Scientist: Which surface of the target, a putative pterin-4-alpha-carbinolamine dehydratase from Pseudomonadota, does this nanobody cover? Here are the sequences.

Target: MIHKLTSEERATQIAALHGWQAATGRDAIQRQFKFADFNEAFGFMTRVAIKAQEMDHHPEWFNVYDKVEITLSTHEANGVTERDIRLAAFIDSITA

Starting nanobody: QVQLVESGGGLVQAGGSLRLSCAASGSISRQNAMGWYRQAPGKQRELVATINRRGDAYYADSVKGRFTISRDNAKNTVYLQMNSLKPEDTAVYYCRHVQFRGPEMSTYWGQGTQVTVSS

Here is the predicted structure of the unmutated complex.
């Protein structure tokens, strides 16, 4: 069973992550990224996609040229779960 | 593995101050947060404060303005300065270290240190 994180869990677990913020008006976390060019942005997205498929947990994301915005939430829990935190932690580990 | 060594608990009169310390050692990931929880007899363990490596802190409402969390990243040590202590603050205080390596989260707890605030 997938549990939505409590406020305490979010505060402590999001604190361990770098660059992720609560999304406005929604139980989700977001981070924005800017790269040198499209090749770098697409390469980053490819690495995230491979990990997301491995975890069977996929981001909501938007890309325009050198910019990527990633939003993480678990739809069946209607909020942020440990799955979102785990994917966010991976994304942090592959970004500067 | 991460090991936590706590110090600074004790007996203090209401209105007094104490400073707790917790040093983390071992395999420390750069994606970490440290903090303090407390558990009074018959109650559930509750978050007191947490701080990340950038110094961003979060406090429970019950301690805001009285407690200050800080950390020394070079020593992997977190501190809790507790001022204006009240009998309600009496509890066992636990240090917590949370870290990520890739997607994997690990949580470590200290042994706890007793804080007793007499009226």
């Amino acid at each position: 069973m997938i549990h939505k994180l409590t406020s305490e869990e979010r505060a402590t677990q999001i604190a361990a992550l770098h660059g992720w913020q609560a999304a406005t008006g929604r139980d989700a976390i977001q981070r924005q990224f800017k790269f040198a060019d499209f090749n770098e942005a697409f390469g980053f997205m490819t690495r995230v996609a491979i990990k997301a498929q491995e975890m069977d947990h996929h981001p909501e994301w938007f890309n325009v040229y050198d910019k990527v915005e990633i939003t993480l939430s678990t739809h069946e829990a209607n909020g942020v779960t440990e799955r979102d935190i785990r994917l966010a932690a991976f994304i942090d580990s592959i970004t500067a | 593995q991460v090991q936590l060594v706590e110090s600074g608990g004790g007996l203090v009169q209401a209105g007094g101050s104490l400073r707790l310390s917790c040093a983390a050692s071992g395999s420390i990931s750069r994606q970490n947060a440290m903090g303090w929880y407390r558990q009074a007899p018959g109650k559930q363990r509750e978050l007191v404060a947490t701080i990340n490596r950038r110094g961003d802190a979060y406090y429970a409402d019950s301690v805001k303005g009285r407690f200050t969390i800080s950390r020394d990243n070079a020593k992997n040590t977190v501190y809790l300065q507790m001022n204006s202590l009240k009998p309600e603050d009496t509890a066992v205080y636990y240090c917590r270290h949370v870290q990520f390596r890739g997607p994997e989260m690990s949580t470590y707890w200290g042994q706890g240190t007793q804080v007793t605030v007499s009226s």

Colleague: A mostly helical patch. It takes in a helix near the start of the target chain, including T12, A15 and A16, the loop residues L17 and H18, and a helix near the end, including I85, R86 and A89. All structures and binding outcomes here are computed rather than measured. Numbering runs sequentially along each chain and follows no antibody scheme.

Scientist: Taking the starting design as the current lead, what does F to H at position 100 do in the binder's CDR3?

Colleague: It is predicted to be harmful. F100 rests against the target's A16, L17, I85 and A89, whereas the histidine variant has no reliable docked position. That nonpolar patch probably suits a phenyl ring more than a smaller, polar one.

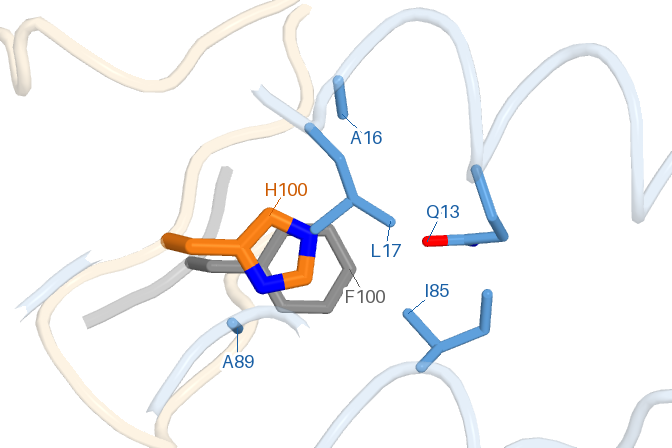
F to H at position 100 near target A16, L17, I85 and A89, with the old side chain gray, the new one orange and target residues blue. Each close-up shows one of several predicted models, with close polar atoms joined by dashes; the discussion ignores those that don't recur across predictions.

Scientist: And Y to N at position 58, in CDR2?

Colleague: That mutation is predicted to be harmless, though no gain. Tyrosine lies against the target's A11, and the shorter asparagine makes no lasting contact, so this touch seems dispensable. The lead keeps Y58.

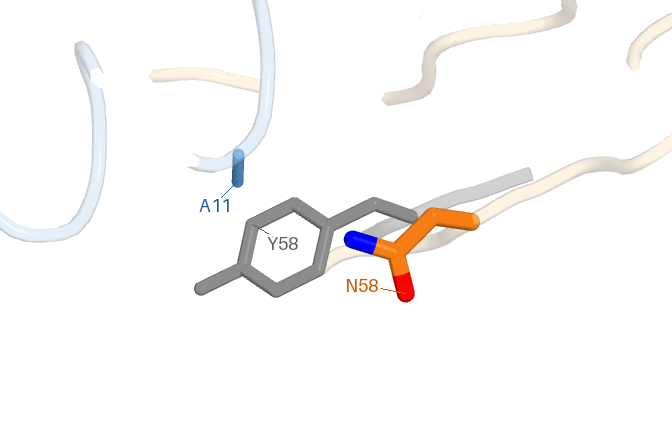
Y to N at position 58, beside target A11.

Scientist: Staying in CDR2, what about N to E at position 52?

Colleague: The variant is a poorer predicted binder. N52 sits against the target's A15 and hydrogen-bonds to its backbone, but with glutamate the placement becomes uncertain. An amide can donate a hydrogen bond to a backbone carbonyl and a carboxylate cannot, which may be the reason.

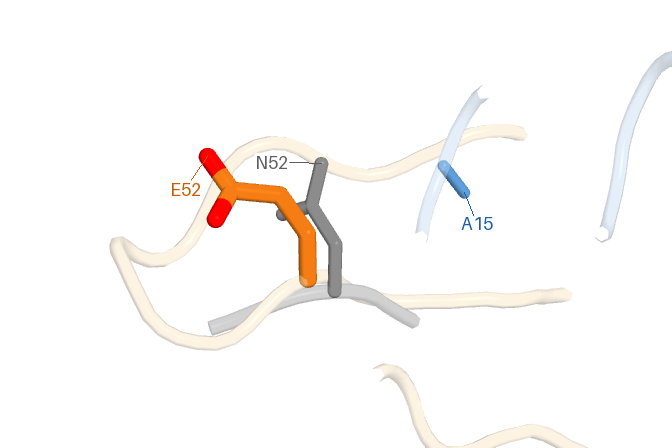
N to E at position 52, beside target A15.

Scientist: Suppose CDR1 takes both N to G at position 32 and A to F at position 33.

Colleague: Together they are predicted to be harmful. N32 only grazes the target's A15 and A16, while A33 fits against both, and the variant yields no dependable complex. Phenylalanine might crowd that spot, or glycine might loosen the loop, but the effects cannot be separated.

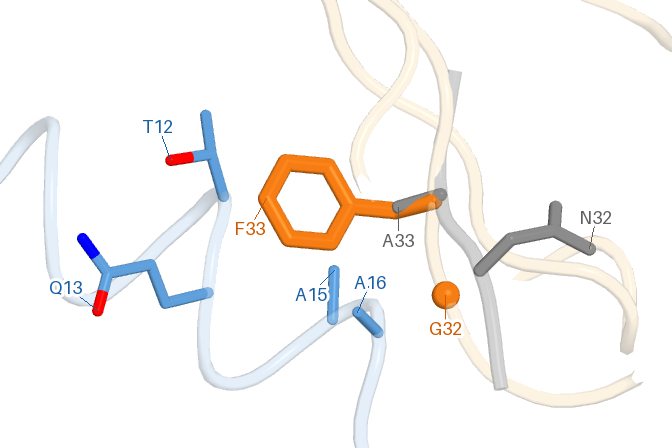
N to G at position 32 and A to F at position 33, laid onto the earlier design's pose near target T12, Q13, A15 and A16.

Scientist: What happens with E to R at position 104, in CDR3?

Colleague: It gives a poorer predicted binder. E104 forms a salt bridge with the target's R86, and the variant has no convincing binding position. Replacing that attraction with two neighbouring positive charges is the likely cause.

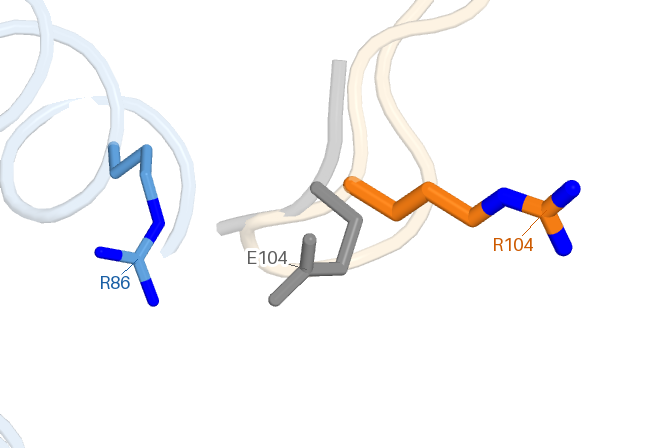
E to R at position 104, beside target R86.

Scientist: In the same loop, how does G to L at position 102 fare?

Colleague: Leucine is predicted to be harmful. The glycine skims the target's A89, F90 and S93, and with leucine the docking is uncertain. There may be too little room for a side chain.

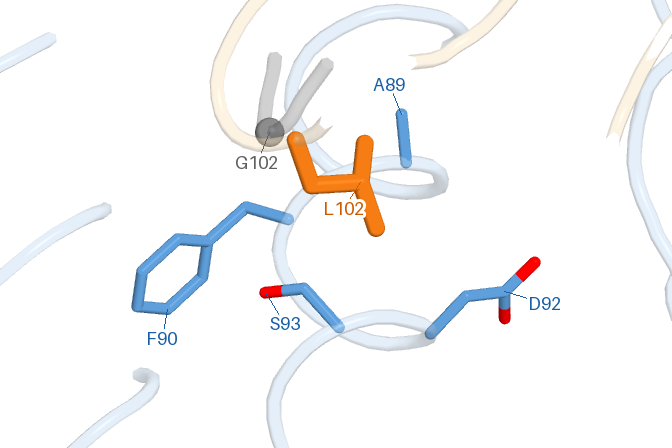
G to L at position 102, near target A89, F90, D92 and S93.

Scientist: And Q to L at position 31, in CDR1?

Colleague: The change is predicted to be harmless. Glutamine hydrogen-bonds to the target's D92, while leucine only brushes A16, H18 and D92. The bond appears to add little, perhaps because water can replace it. With nothing gained, Q31 stays.

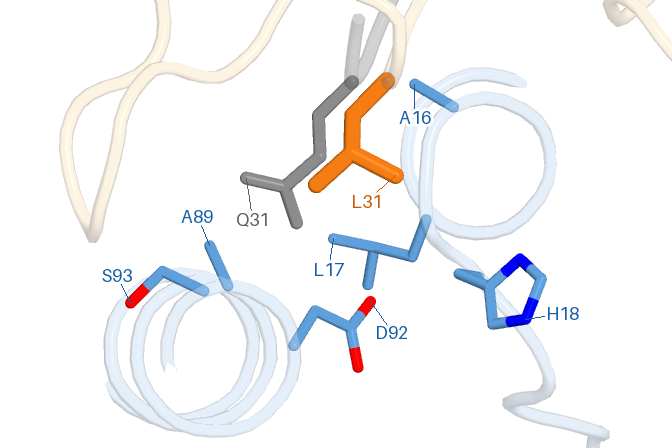
Q to L at position 31, near target A16, H18 and D92.

Scientist: What about P to A at position 103, in CDR3?

Colleague: This variant is a better predicted binder and becomes the current lead. Proline leans on the target's K51, R86 and F90. Alanine packs only against R86, but its backbone also hydrogen-bonds to that residue. Removing the rigid ring may let the loop settle where that bond can form.

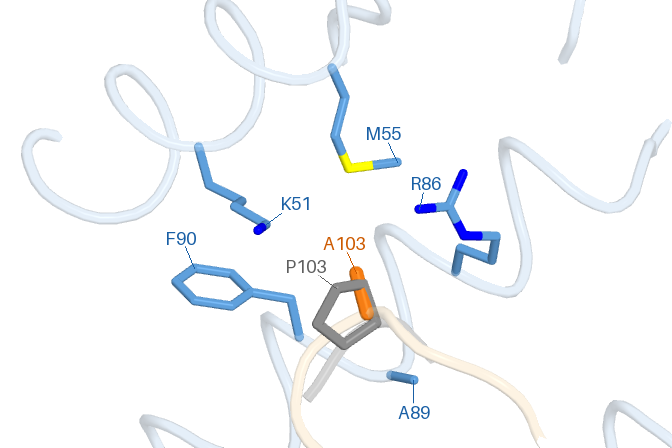
P to A at position 103, near target K51, R86 and F90.

Scientist: With A103 in place, what does V to L at position 98 do in CDR3?

Colleague: It is predicted to be helpful, and is carried forward. Valine scarcely reaches the target's A16, whereas leucine lies against Q13. Its extra length plausibly closes a gap to the helix.

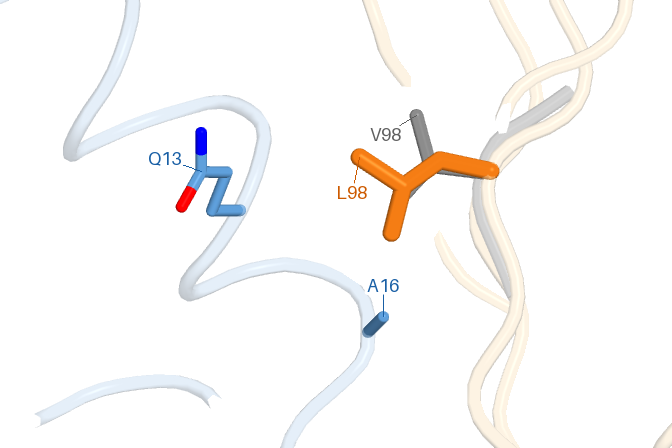
V to L at position 98, near target Q13 and A16.

Scientist: How about R to I at position 53, in CDR2?

Colleague: That is predicted to be harmless. Neither side chain holds a contact with the target, which probably explains why losing the charge matters so little. The lead retains R53.

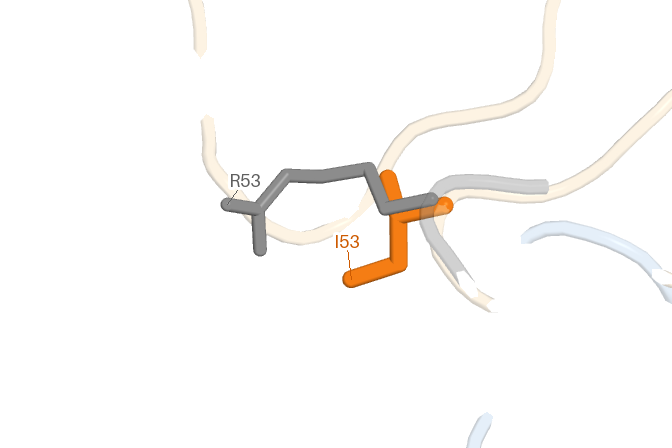
R to I at position 53, with no target residue close enough to be drawn.

Scientist: And G to Q at position 102, in CDR3?

Colleague: The result is a poorer predicted binder. Glycine lightly touches the target's R86, A89, F90 and S93, while glutamine finds no steady partner. The binder's E104 gains a salt bridge to R86, but T50, Y58 and F100 lose their packing against T12, A11 and R86, respectively. Accommodating the side chain may shift the whole nanobody.

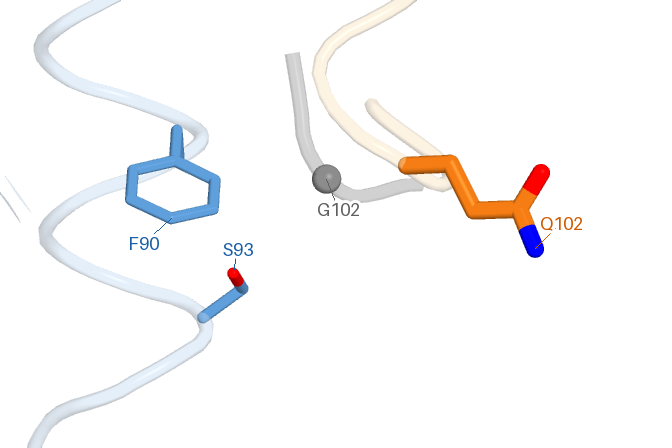
G to Q at position 102, near target F90 and S93.

Scientist: What about G to A at position 102?

Colleague: Even alanine is predicted to be harmful. It still skims the target's A89, F90 and S93, losing only a faint touch on R86, so the contacts explain little. The space may be very tight, or the loop may need a backbone shape that glycine adopts most easily.

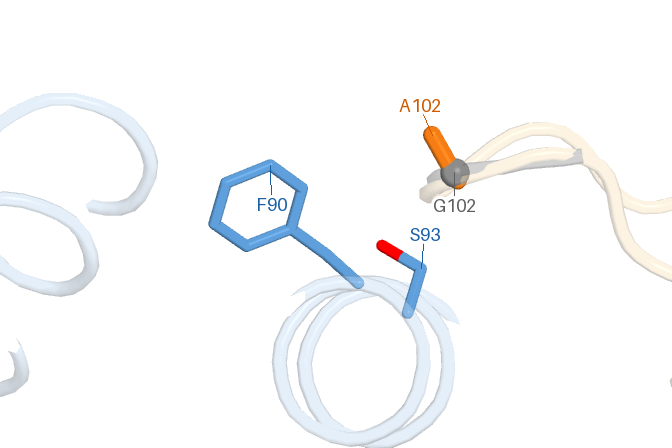
G to A at position 102, near target F90 and S93.

Scientist: What if M to R at position 34, in CDR1, comes with L to V at position 98?

Colleague: The pair makes a poorer predicted binder. Position 34 has no steady target contact either way, and valine trades leucine's packing on the target's Q13 for glancing touches on T12 and A16. The binder's Y37 gains a hydrogen bond to T12, while its R54 loses one to the L17 backbone. Shortening residue 98 may contribute, but neither mutation is isolated.

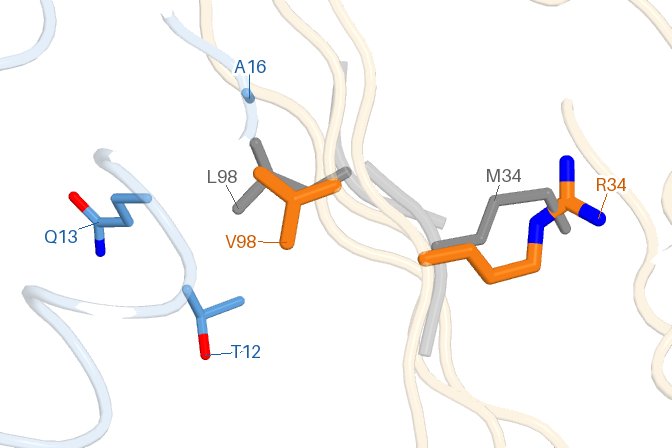
M to R at position 34 and L to V at position 98, with target T12, Q13 and A16.

Scientist: And L to V at position 98 with R to Y at position 101, both in CDR3?

Colleague: That variant is a far poorer predicted binder. Valine again gives up the target's Q13 and just grazes A16, while neither residue at 101 engages the target steadily. The binder also loses N52's hydrogen bond to the A15 backbone, F100's packing on R86 and M105's on E82. Such scattered losses suggest a changed seating, which cannot be assigned to either mutation alone.

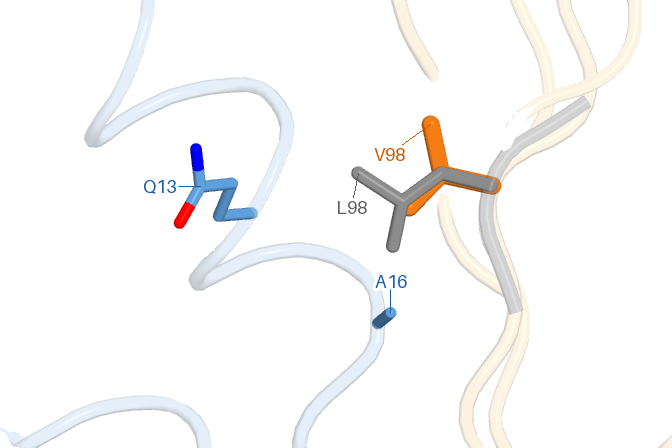
L to V at position 98, near target Q13 and A16.

Scientist: How does M to R at position 34 fare alongside T to V at position 50, in CDR2?

Colleague: This is a far better predicted binder, and the current lead takes both mutations. Threonine packs against the target's T12, while valine reaches both T12 and A15. The binder's L47 gains a backbone hydrogen bond to E8, and N52 stops packing against A15. Swapping a hydroxyl for a methyl plausibly suits this patch of methyl groups. R34 still makes no steady target contact, but an indirect role is possible, so the credit belongs to the pair.

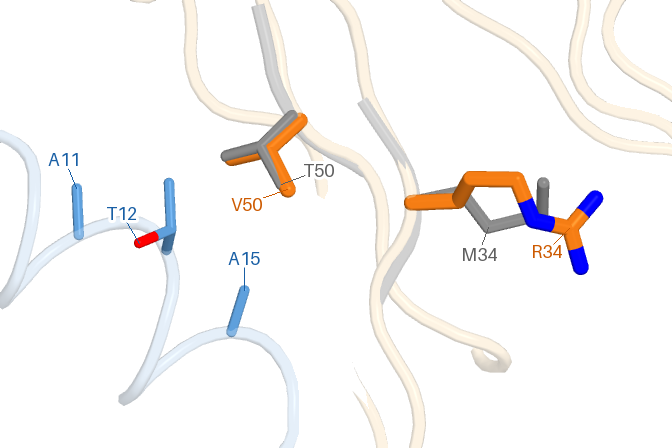
T to V at position 50 and M to R at position 34, with target A11, T12 and A15.

Scientist: On this lead, what does L to V at position 98 do alone?

Colleague: Here it is predicted to be harmless. Packing against the target's Q13 gives way to light touches on T12 and A16, and the binder's M105 loses contact with E82. Leucine's earlier advantage seems to depend on its surroundings, and may matter less with R34 and V50 present. L98 stays.

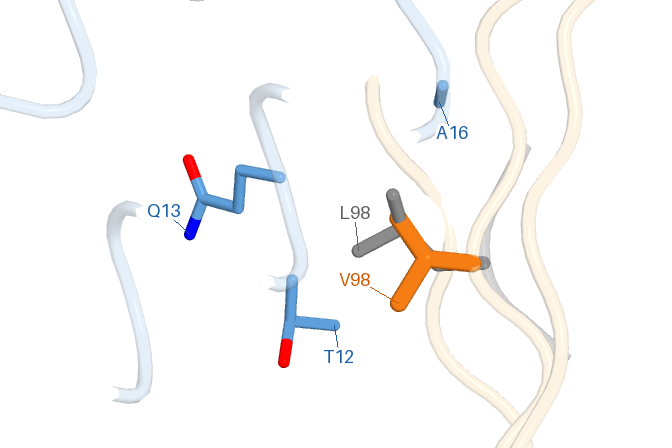
L to V at position 98, near target T12, Q13 and A16.

Scientist: And G to H at position 102?

Colleague: Histidine is predicted to be harmful. It keeps none of glycine's light contacts steadily. The binder's F100 and A103 gain packing on the target's L17 and F90, respectively, but F100 leaves R86, A103 loses its backbone bond to R86, and M105 leaves E82. As with the other replacements here, adding a side chain seems to disturb the loop's fit.

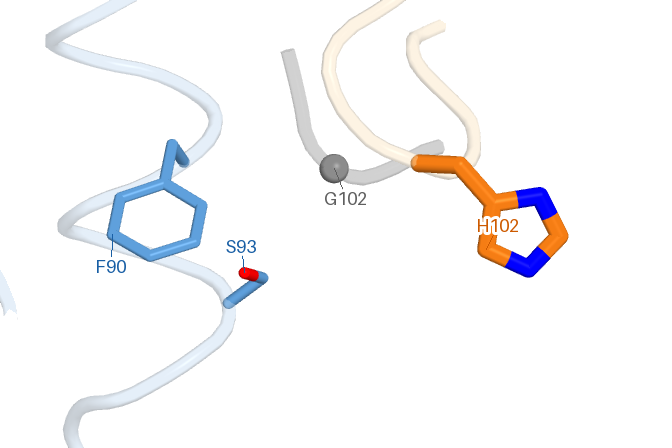
G to H at position 102, near target F90 and S93.

Scientist: What about T to D at position 107, in CDR3?

Colleague: It is predicted to be harmless and is not retained. Neither residue has a lasting target contact. The binder's L98 picks up packing on T12 while M105 loses it on Q13, small shifts that may offset each other.

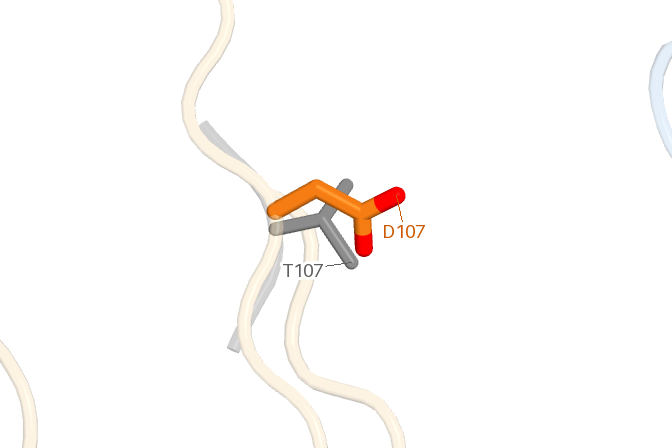
T to D at position 107, with no target residue close enough to be drawn.

Scientist: And R to I at position 53, on the current lead?

Colleague: Again the mutation is predicted to be harmless. Both side chains remain without a steady target partner, and the lead is unchanged.

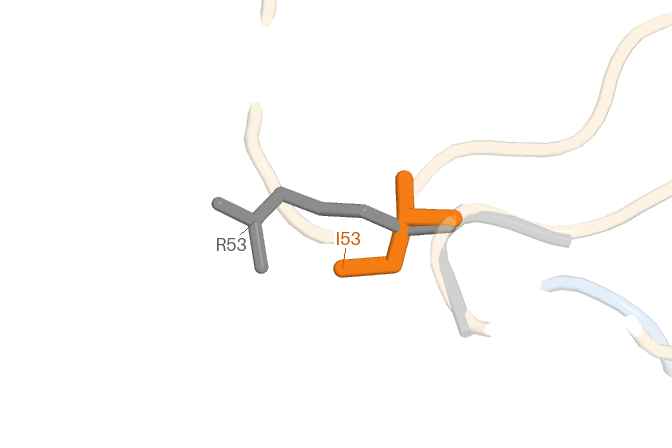
R to I at position 53, with no target residue near enough to be shown.

Scientist: Which design comes out best overall?

Colleague: The one carrying M to R at position 34, T to V at position 50, V to L at position 98 and P to A at position 103. It is a far better predicted binder than the start, with a confidently modelled interface.

Final nanobody: QVQLVESGGGLVQAGGSLRLSCAASGSISRQNARGWYRQAPGKQRELVAVINRRGDAYYADSVKGRFTISRDNAKNTVYLQMNSLKPEDTAVYYCRHLQFRGAEMSTYWGQGTQVTVSS

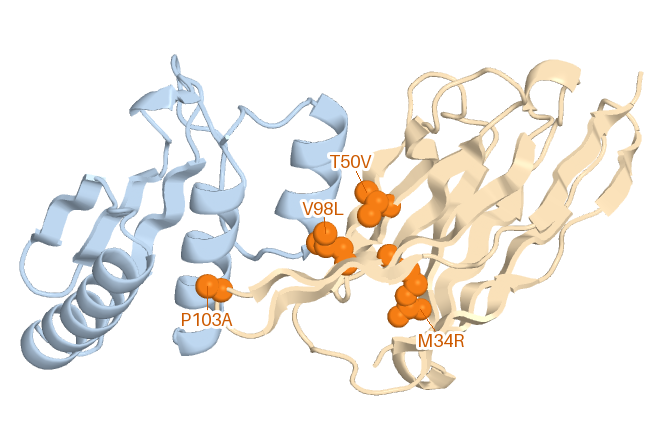
The whole final complex, with the target pale blue, the binder pale orange and side chains that differ from the start as orange spheres.

Scientist: So what does this target want from a binder?

Colleague: Along the target's first helix, the predictions favor compact nonpolar side chains and well-placed hydrogen bonds. The binder's A33 and V50 cover T12, A15 and A16, although valine's benefit appears only in combination with R34. N52 bonds to the A15 backbone, and L98 meets Q13, where valine can also serve. The binder's L47, R96 and M105 add contacts but are untested.

Toward the target's last helix, they favor a hydrophobic ring at binder position 100, spanning A16, I85, R86 and A89, followed by glycine at 102, alanine over proline at 103, and an acidic residue at 104 facing R86. Binder positions 31, 53, 58 and 107 tolerate the replacements tried. The changes to avoid are histidine at 100, glutamate at 52, glycine at 32 with phenylalanine at 33, valine at 98 with tyrosine at 101, a positive charge at 104, and added bulk at 102.